# Edits to an antibody Fv modelled against a bacterial DUF739 family protein

The starting design is an antibody Fv that sits across the helices and a short acidic loop of a bacterial DUF739 family protein. All structures and outcomes below come from computation, and none reflects a measured affinity.

Target sequence: MCEKIIFDYSKLKGKIIEKFKTQGNFAAANQLSDRSMSLKLNNGIGLSQEEILKWCKLLDIEISDIPVYFFIQKVSKTKLSREDT

Starting design: VH: EVQLQESGPSLVKPSQTLSLTCSVTGDSITDNSWSWIRKFPGNKLEYMGYINYDGNTYYHPSLKSRISITRDTSKNQYYLQLNSVTTEDTATYYCARLLRGYWGQGTSVTVSS VL: DIVLTQSPATLSVTPGDSVSLSCRASQSVSIGLHWYQQKSHESPRLLIKYTDTLQSGIPSRFSGSGSGTDFTLSINSVETEDFGMYFCQQGWNLPYTFGGGTKLEIK

Folding the sequences together gives this model.
């Protein structure tokens, strides 16, 4: 079983707060529930390519900065034994 | 409220090093990426490179052997160094924060003997 | 490098006319296309970012559209302060590149 890739969204969360003051405000701007936003930012569900681009537009993120906001990997902390049976 | 200002010499001799400073107020240069762009006679714009929040740099491949972008975070300044200049480096040089729309007023640099 | 071709090179109009400026990329830049205005003796001014997002402080008579390789800046009812140079810039692939510009001038 392959380990799930886990991303460090610390910088992205900081940018969200800078621009929108709360994650809830950013969720509303994306027509997402607070739960959906929390799941995305905590690696519960992934971001689509369209979402990444939309978020760059909303947060004034340059394309060259996408790796540092969206693709910084953590060392995996997730135990494989709990995933899918 | 965010302001960028270029400073440096307006005249540089061929084969010398062009050194420019961008002074930033109203924002921290440790946030996001900060760029250098130049505009040649004839209205051609060239993206030269950036320094990002971590201090990592990108350089236009045509300039890679001659360019250096550095910063001093305590002064909130970042710098352009262009070595071995020729008359073809004559341009107006801008520092910029591209997607926030912040540009300095530009500094005209002439490379001439 | 991605080449951006702007057309026309010069566009002569009377205030009140509506105009469209074209920018075509040599390969897809997705939505990563931005528009700038530059008047004589001024720095570039960001108008539109990411194809169609109006920059804060820019009049609503400016709009952008397109995707991939073909992009348009539209100005509805040109005003006298709109005359000057217009550049597109792709921010999708490094090195970022600029178009050659369109000069908008009074007829």
């Amino acid at each position: 079983m392959c380990e799930k890739i886990i991303f460090d969204y610390s910088k992205l969360k900081g940018k969200i707060i800078e621009k929108f003051k709360t994650q809830g405000n950013f969720a509303a701007a994306n027509q997402l529930s607070d739960r959906s936003m929390s799941l995305k930012l905590n690696n519960g569900i992934g971001l689509s390519q369209e979402e990444i681009l939309k978020w760059c537009k909303l947060l004034d993120i340059e394309i060259s900065d996408i790796p540092v906001y969206f693709f910084i990997q953590k060392v995996s902390k997730t135990k494989l034994s709990r995933e899918d049976t | 409220e965010v302001q960028l200002q270029e400073s440096g010499p307006s005249l540089v001799k061929p084969s010398q090093t062009l050194s420019l400073t961008c002074s930033v107020t109203g924002d921290s240069i440790t946030d996001n990426s900060w760029s250098w762009i130049r505009k040649f006679p004839g209205n051609k714009l060239e993206y030269m490179g950036y320094i990002n929040y971590d201090g990592n740099t990108y350089y236009h491949p045509s300039l890679k052997s001659r360019i250096s972008i550095t910063r001093d975070t305590s002064k909130n300044q970042y710098y352009l160094q262009l070595n071995s200049v020729t008359t073809e480096d004559t341009a107006t040089y801008y520092c910029a924060r591209l997607l926030r729309g912040y540009w300095g007023q530009g500094t005209s640099v002439t490379v001439s003997s | 490098d991605i080449v951006l071709t702007q057309s026309p090179a010069t566009l002569s109009v009377t205030p009140g006319d509506s105009v469209s400026l074209s920018c075509r990329a040599s390969q897809s830049v997705s939505i990563g296309l931005h528009w700038y205005q530059q008047k004589s003796h001024e720095s570039p001014r960001l108008l539109i970012k990411y194809t169609d997002t109006l920059q804060s402080g820019i009049p609503s008579r400016f709009s952008g559209s397109g995707s991939g390789t073909d992009f348009t800046l539209s100005i509805n009812s040109v005003e006298t302060e709109d005359f000057g140079m217009y550049f597109c810039q792709q921010g999708w692939n490094l090195p970022y590149t600029f178009g050659g510009g369109t000069k908008l001038e009074i007829k």

Binder residues are marked HC (heavy chain) or LC (light chain), and unmarked residues belong to the target. Numbering is sequential along each chain.

The HC CDR1 and CDR2 loops meet K11, K15, S64, D65, V68 and Y69, while its CDR3 lies against the acidic loop, D60 to E62. The LC covers L53, C56, K57 and I63 and also reaches that loop and S64. Each trial is compared with the parent sequence, the best design up to that point.

## Trial 1: HC N32D, W34R and Y53F

In CDR1, HC N32 hydrogen-bonds to K15 and Y69, while HC W34 has no stable target contact. HC Y53, in CDR2, rests against K11 and V68. The combination is favored by the calculation and becomes the parent sequence.

HC D32 forms a salt bridge with K15, although it lies near the like-charged D65. HC F53 extends its packing to Y69, and HC R34 makes no lasting contact. The new charge pair plausibly helps, but no edit can be credited separately.

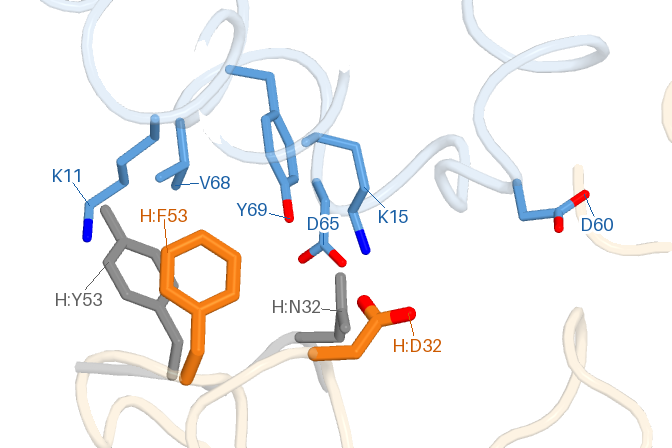
HC N32D and Y53F near target K11, K15, D65, V68 and Y69, with old side chains gray, new ones orange and target residues blue. Here and below, any dashes link polar atoms that lie close in one sampled model; the description keeps to bonds found in a majority of the models.

## Trial 2: HC Y50D

HC Y50, in CDR2, packs against S64. With aspartate here, computed binding goes down sharply, and the edit is dropped. The variant has no reliable pose. Because S64 lies between E62 and D65 in sequence, the likely problem is a negative charge brought into an already acidic area.

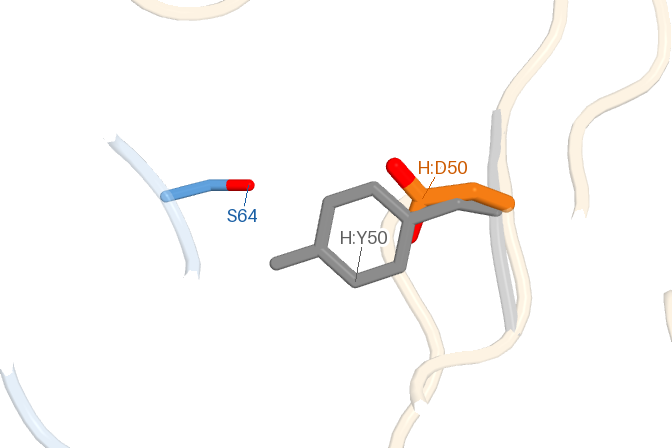
HC Y50D beside target S64, with the variant overlaid on the parent's pose.

## Trial 3: LC Q55N

LC Q55, in CDR2, makes no persistent contact with the target. The edit is predicted to be neutral, so the parent sequence stands. Asparagine also stays clear of the target, and shortening an amide side chain outside the interface probably changes little.

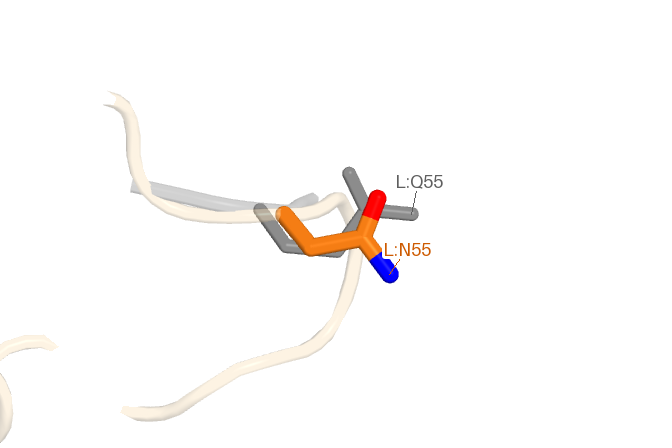
LC Q55N, with no target residue near enough to be drawn.

## Trial 4: LC D52Y

LC D52, in CDR2, forms a salt bridge with K57. Tyrosine is strongly disfavored by the calculation and is not kept. The complex cannot be modelled with confidence. The edit removes the countercharge for K57, and the bulky ring may also be hard to accommodate.

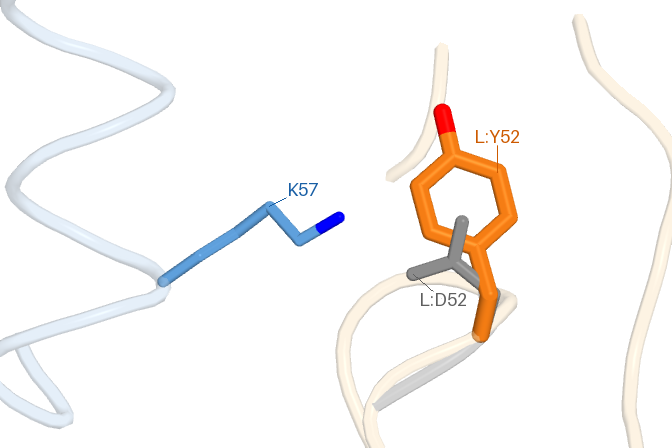
LC D52Y beside target K57, with the variant placed on the parent's pose.

## Trial 5: HC S33D

HC S33, in CDR1, hydrogen-bonds to D65. Computed binding goes down steeply with this edit, leaving the parent sequence unchanged. No dependable pose emerges. A serine hydroxyl can donate a hydrogen bond to a carboxylate, whereas the larger, charged aspartate would be expected to repel it.

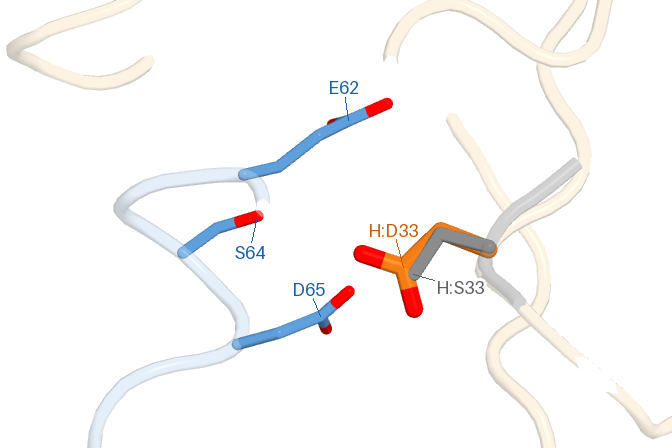
HC S33D near target E62, S64 and D65, superimposed on the parent's pose.

## Trial 6: LC S30D

LC S30, in CDR1, only grazes L53. The edit is predicted to be highly deleterious and is discarded. The model settles on no clear pose. A charge beside a hydrophobic leucine may be costly, but so faint an original contact does not explain the size of the loss.

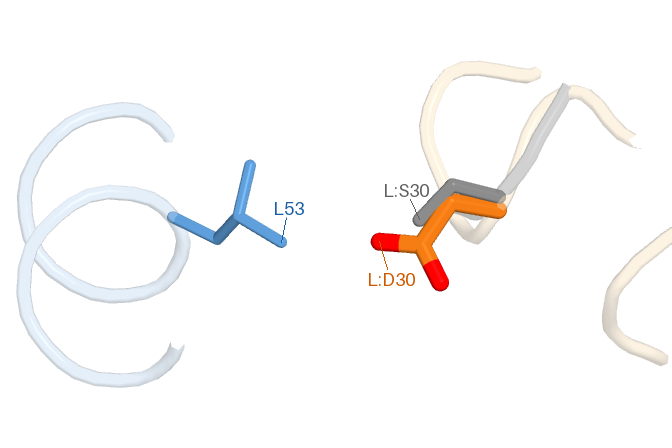
LC S30D beside target L53, with the variant overlaid on the parent's pose.

## Trial 7: HC L99W and LC W92I

Both positions are in CDR3 loops. HC L99 lies against D60, I61 and E62, and LC W92 covers L53 and I63. The calculation strongly disfavors the pair, and neither edit is retained.

The binding pose becomes uncertain. Tryptophan may fit the acidic loop poorly, and isoleucine may leave the hydrophobic patch partly uncovered, but their effects cannot be separated.

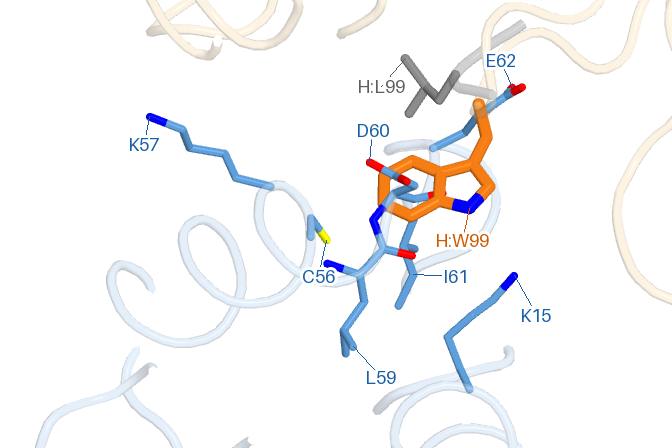
HC L99W near target K15, C56, K57 and L59 to E62, placed on the parent's pose.

## Trial 8: HC Y50Q and L98N

HC Y50 packs against S64, and HC L98, in CDR3, brushes E62. Computed binding stays about level, and the parent sequence is kept.

HC Q50 hydrogen-bonds to S64 and HC N98 to E62. Meanwhile, HC F53 loses its packing on Y69, and HC L99 loses its packing on D60 and I61. The polar gains may simply offset these losses. An uncharged amide appears tolerable at HC position 50, at least in this pairing.

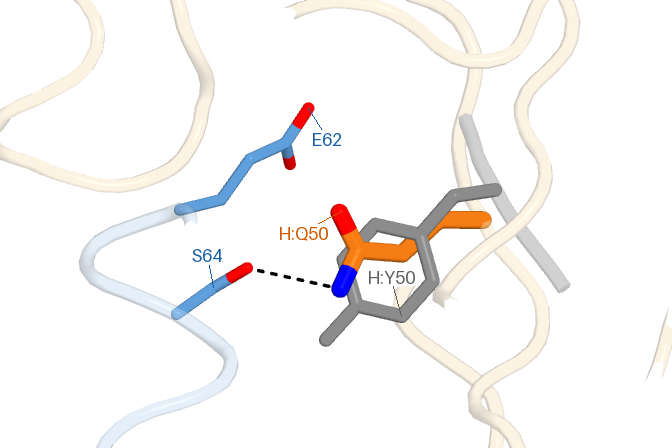
HC Y50Q near target E62 and S64.

## Trial 9: HC D32S and LC Y96L

HC D32 pairs with K15 while lying close to D65. LC Y96, in CDR3, hydrogen-bonds to E62 and S64. Together the edits are predicted to be deleterious, and they are not carried forward.

HC S32 only skims D65, and LC L96 only skims I63. HC S33 and the HC L98 backbone gain hydrogen bonds, but these apparently do not make up for the missing salt bridge, the lost tyrosine bonds and reduced packing by HC L99. Either edit could be responsible.

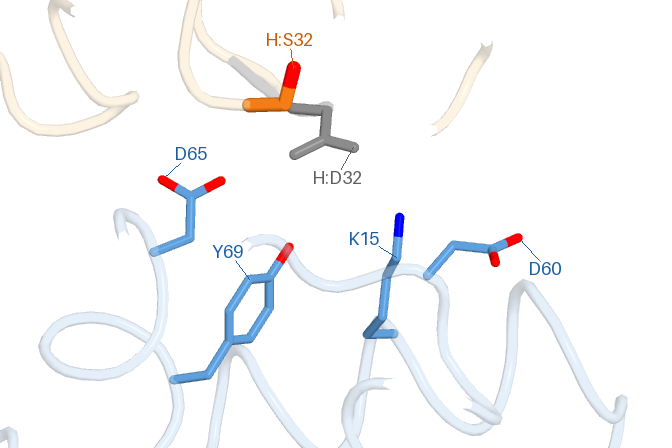
HC D32S near target K15, D60, D65 and Y69.

## Trial 10: HC D54G

HC D54, in CDR2, makes marginal contact with V68. Computed binding goes up with glycine, and this variant becomes the parent sequence.

HC G54 has no stable target contact, while framework residue LC K49 regains its packing on D60. The contacts offer little explanation. Removing an unpaired charge near V68, or giving the loop more backbone freedom, may help.

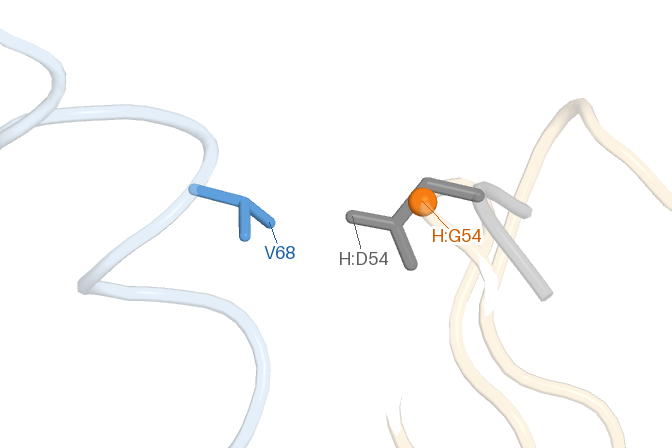
HC D54G beside target V68.

## Trial 11: LC D52S

LC D52 supplies the salt bridge to K57. Serine is disfavored by the calculation, so aspartate stays. LC S52 still hydrogen-bonds to K57, which may be why the loss is milder than with tyrosine. Both results suggest that this lysine is best met by a negative charge.

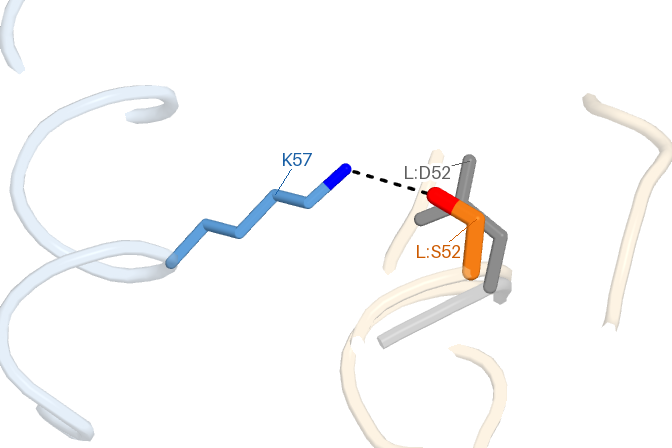
LC D52S beside target K57.

## Trial 12: LC G32A

LC G32, in CDR1, has no steady contact with the target. The edit is predicted to be beneficial and enters the parent sequence.

The new methyl group lightly touches I63, and packing appears between LC I31 and K57 and between LC L94 and S64. Alanine may fill a small gap or steady the loop, letting nearby residues sit closer to the target.

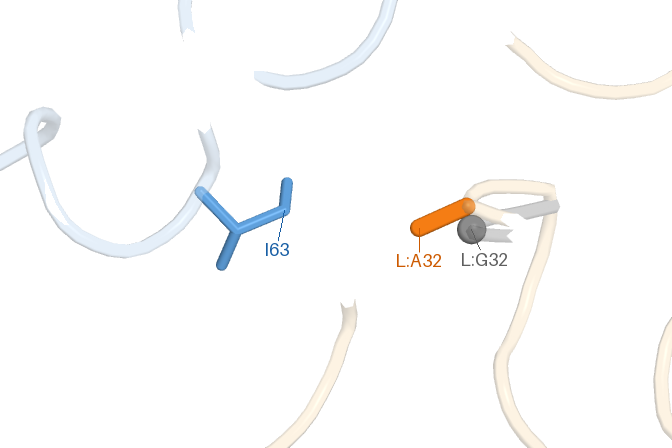
LC G32A beside target I63.

## Trial 13: HC Y50L and F53A

In CDR2, HC Y50 packs against S64, and HC F53 against K11, V68 and Y69. The calculation favors the pair, which gives the new parent sequence.

HC L50 keeps the contact with S64. HC A53 still touches V68, and its backbone hydrogen-bonds to D65. HC S33 gains hydrogen bonds to S64 and, through its backbone, to D65, and HC N52 bonds to the S64 backbone. Some packing on I61, E62 and I63 is lost. Smaller side chains may let the HC loops approach this helix more closely, although neither edit is tested alone.

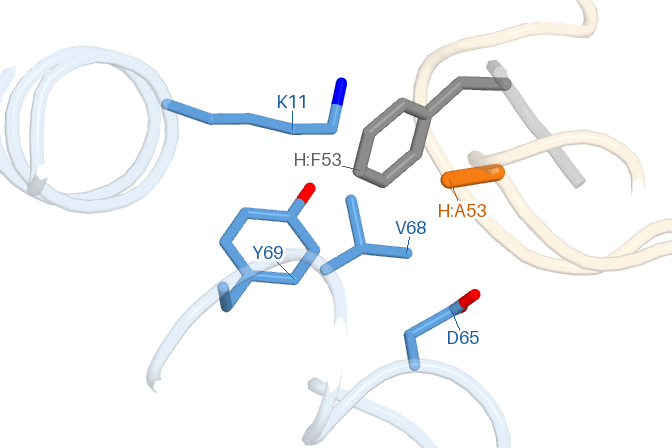
HC F53A near target K11, D65, V68 and Y69.

## Trial 14: HC L99H

HC L99 now packs against D60 and E62. With histidine, computed binding goes down by a wide margin, and leucine is retained.

HC H99 touches D60, I61 and E62 and adds a backbone hydrogen bond to E62. However, HC L50 and N52 lose their contacts with S64, and HC A53 loses its bond to D65. The polar ring may shift the HC, gaining local contact at the expense of the CDR2 fit.

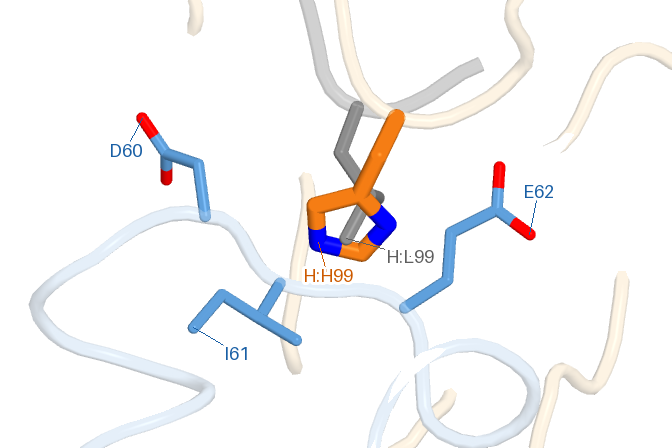
HC L99H against target D60, I61 and E62.

## Trial 15: HC S33N and L99Q

HC S33 hydrogen-bonds to S64 and D65, and HC L99 rests on D60 and E62. The pair is predicted to be strongly deleterious and is set aside.

HC N33 bonds to E62 and D65, while HC Q99 packs only on E62. The backbone bonds from HC T30 to K11 and from HC D31 to Y69 disappear, as does the salt bridge from HC D32 to K15. Either edit could have displaced CDR1.

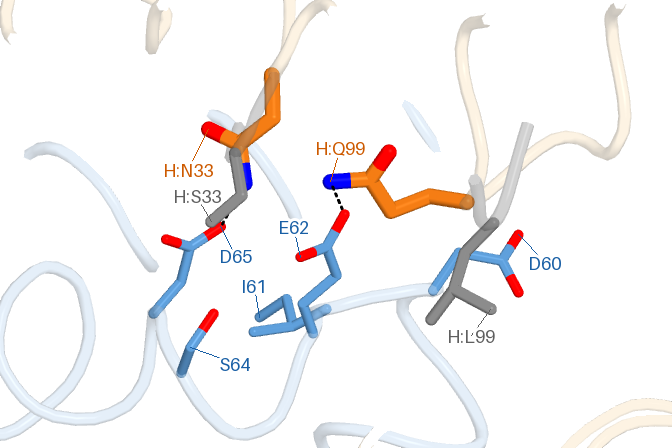
HC S33N and L99Q near target D60, I61, E62, S64 and D65.

## Trial 16: HC L99D

HC L99 provides nonpolar contact with D60 and E62. Aspartate is heavily disfavored by the calculation, and the parent sequence stands.

HC D99 barely reaches K15, D60 and E62. LC K49 gains a salt bridge with E62, but the same CDR1 interactions vanish as in trial 15, here with HC S33 unchanged. Repulsion from the acidic loop probably contributes. Taken together, the variants at this position suggest that leucine's shape and nonpolar character help seat the whole HC.

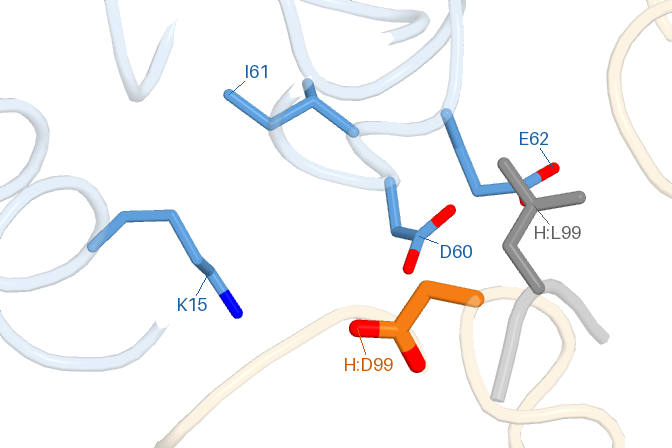
HC L99D near target K15, D60, I61 and E62.

## The resulting design and the target's preferences

The best design comes from trial 13. It carries HC N32D, W34R, Y50L, Y53A and D54G, together with LC G32A. Its computed binding is far above that of the starting design, and its interface is modelled with confidence.

Final design: VH: EVQLQESGPSLVKPSQTLSLTCSVTGDSITDDSRSWIRKFPGNKLEYMGLINAGGNTYYHPSLKSRISITRDTSKNQYYLQLNSVTTEDTATYYCARLLRGYWGQGTSVTVSS VL: DIVLTQSPATLSVTPGDSVSLSCRASQSVSIALHWYQQKSHESPRLLIKYTDTLQSGIPSRFSGSGSGTDFTLSINSVETEDFGMYFCQQGWNLPYTFGGGTKLEIK

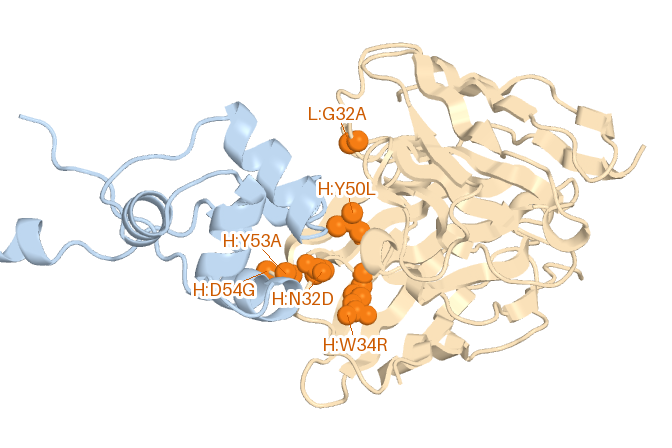
The whole final complex, with the target pale blue, the binder pale orange and side chains that differ from the start as orange spheres.

The predictions favor carboxylates that face a lysine: LC D52 at K57 and, on evidence from combined edits, HC D32 at K15. Around S64 and D65, they favor small, uncharged residues that leave room for hydrogen bonding, with serine at HC 33 and the pairing of leucine at HC 50 with alanine at HC 53. Glycine is preferred to aspartate at HC 54, and alanine to glycine at LC 32.

In the model, the acidic loop is held by HC L99, a salt bridge from LC K49 and hydrogen bonds from LC Y50 and Y96, while LC W92 covers L53 and I63. LC W92 and Y96 are changed only in combinations, and LC K49 and Y50 not at all, so their individual importance remains uncertain.

The predictions argue against aspartate at HC 33, 50 or 99, near the target's acidic residues, and at LC 30, beside L53. They also disfavor removing the charge at LC 52 and replacing HC L99 with a polar or aromatic side chain, even one that makes more local contact.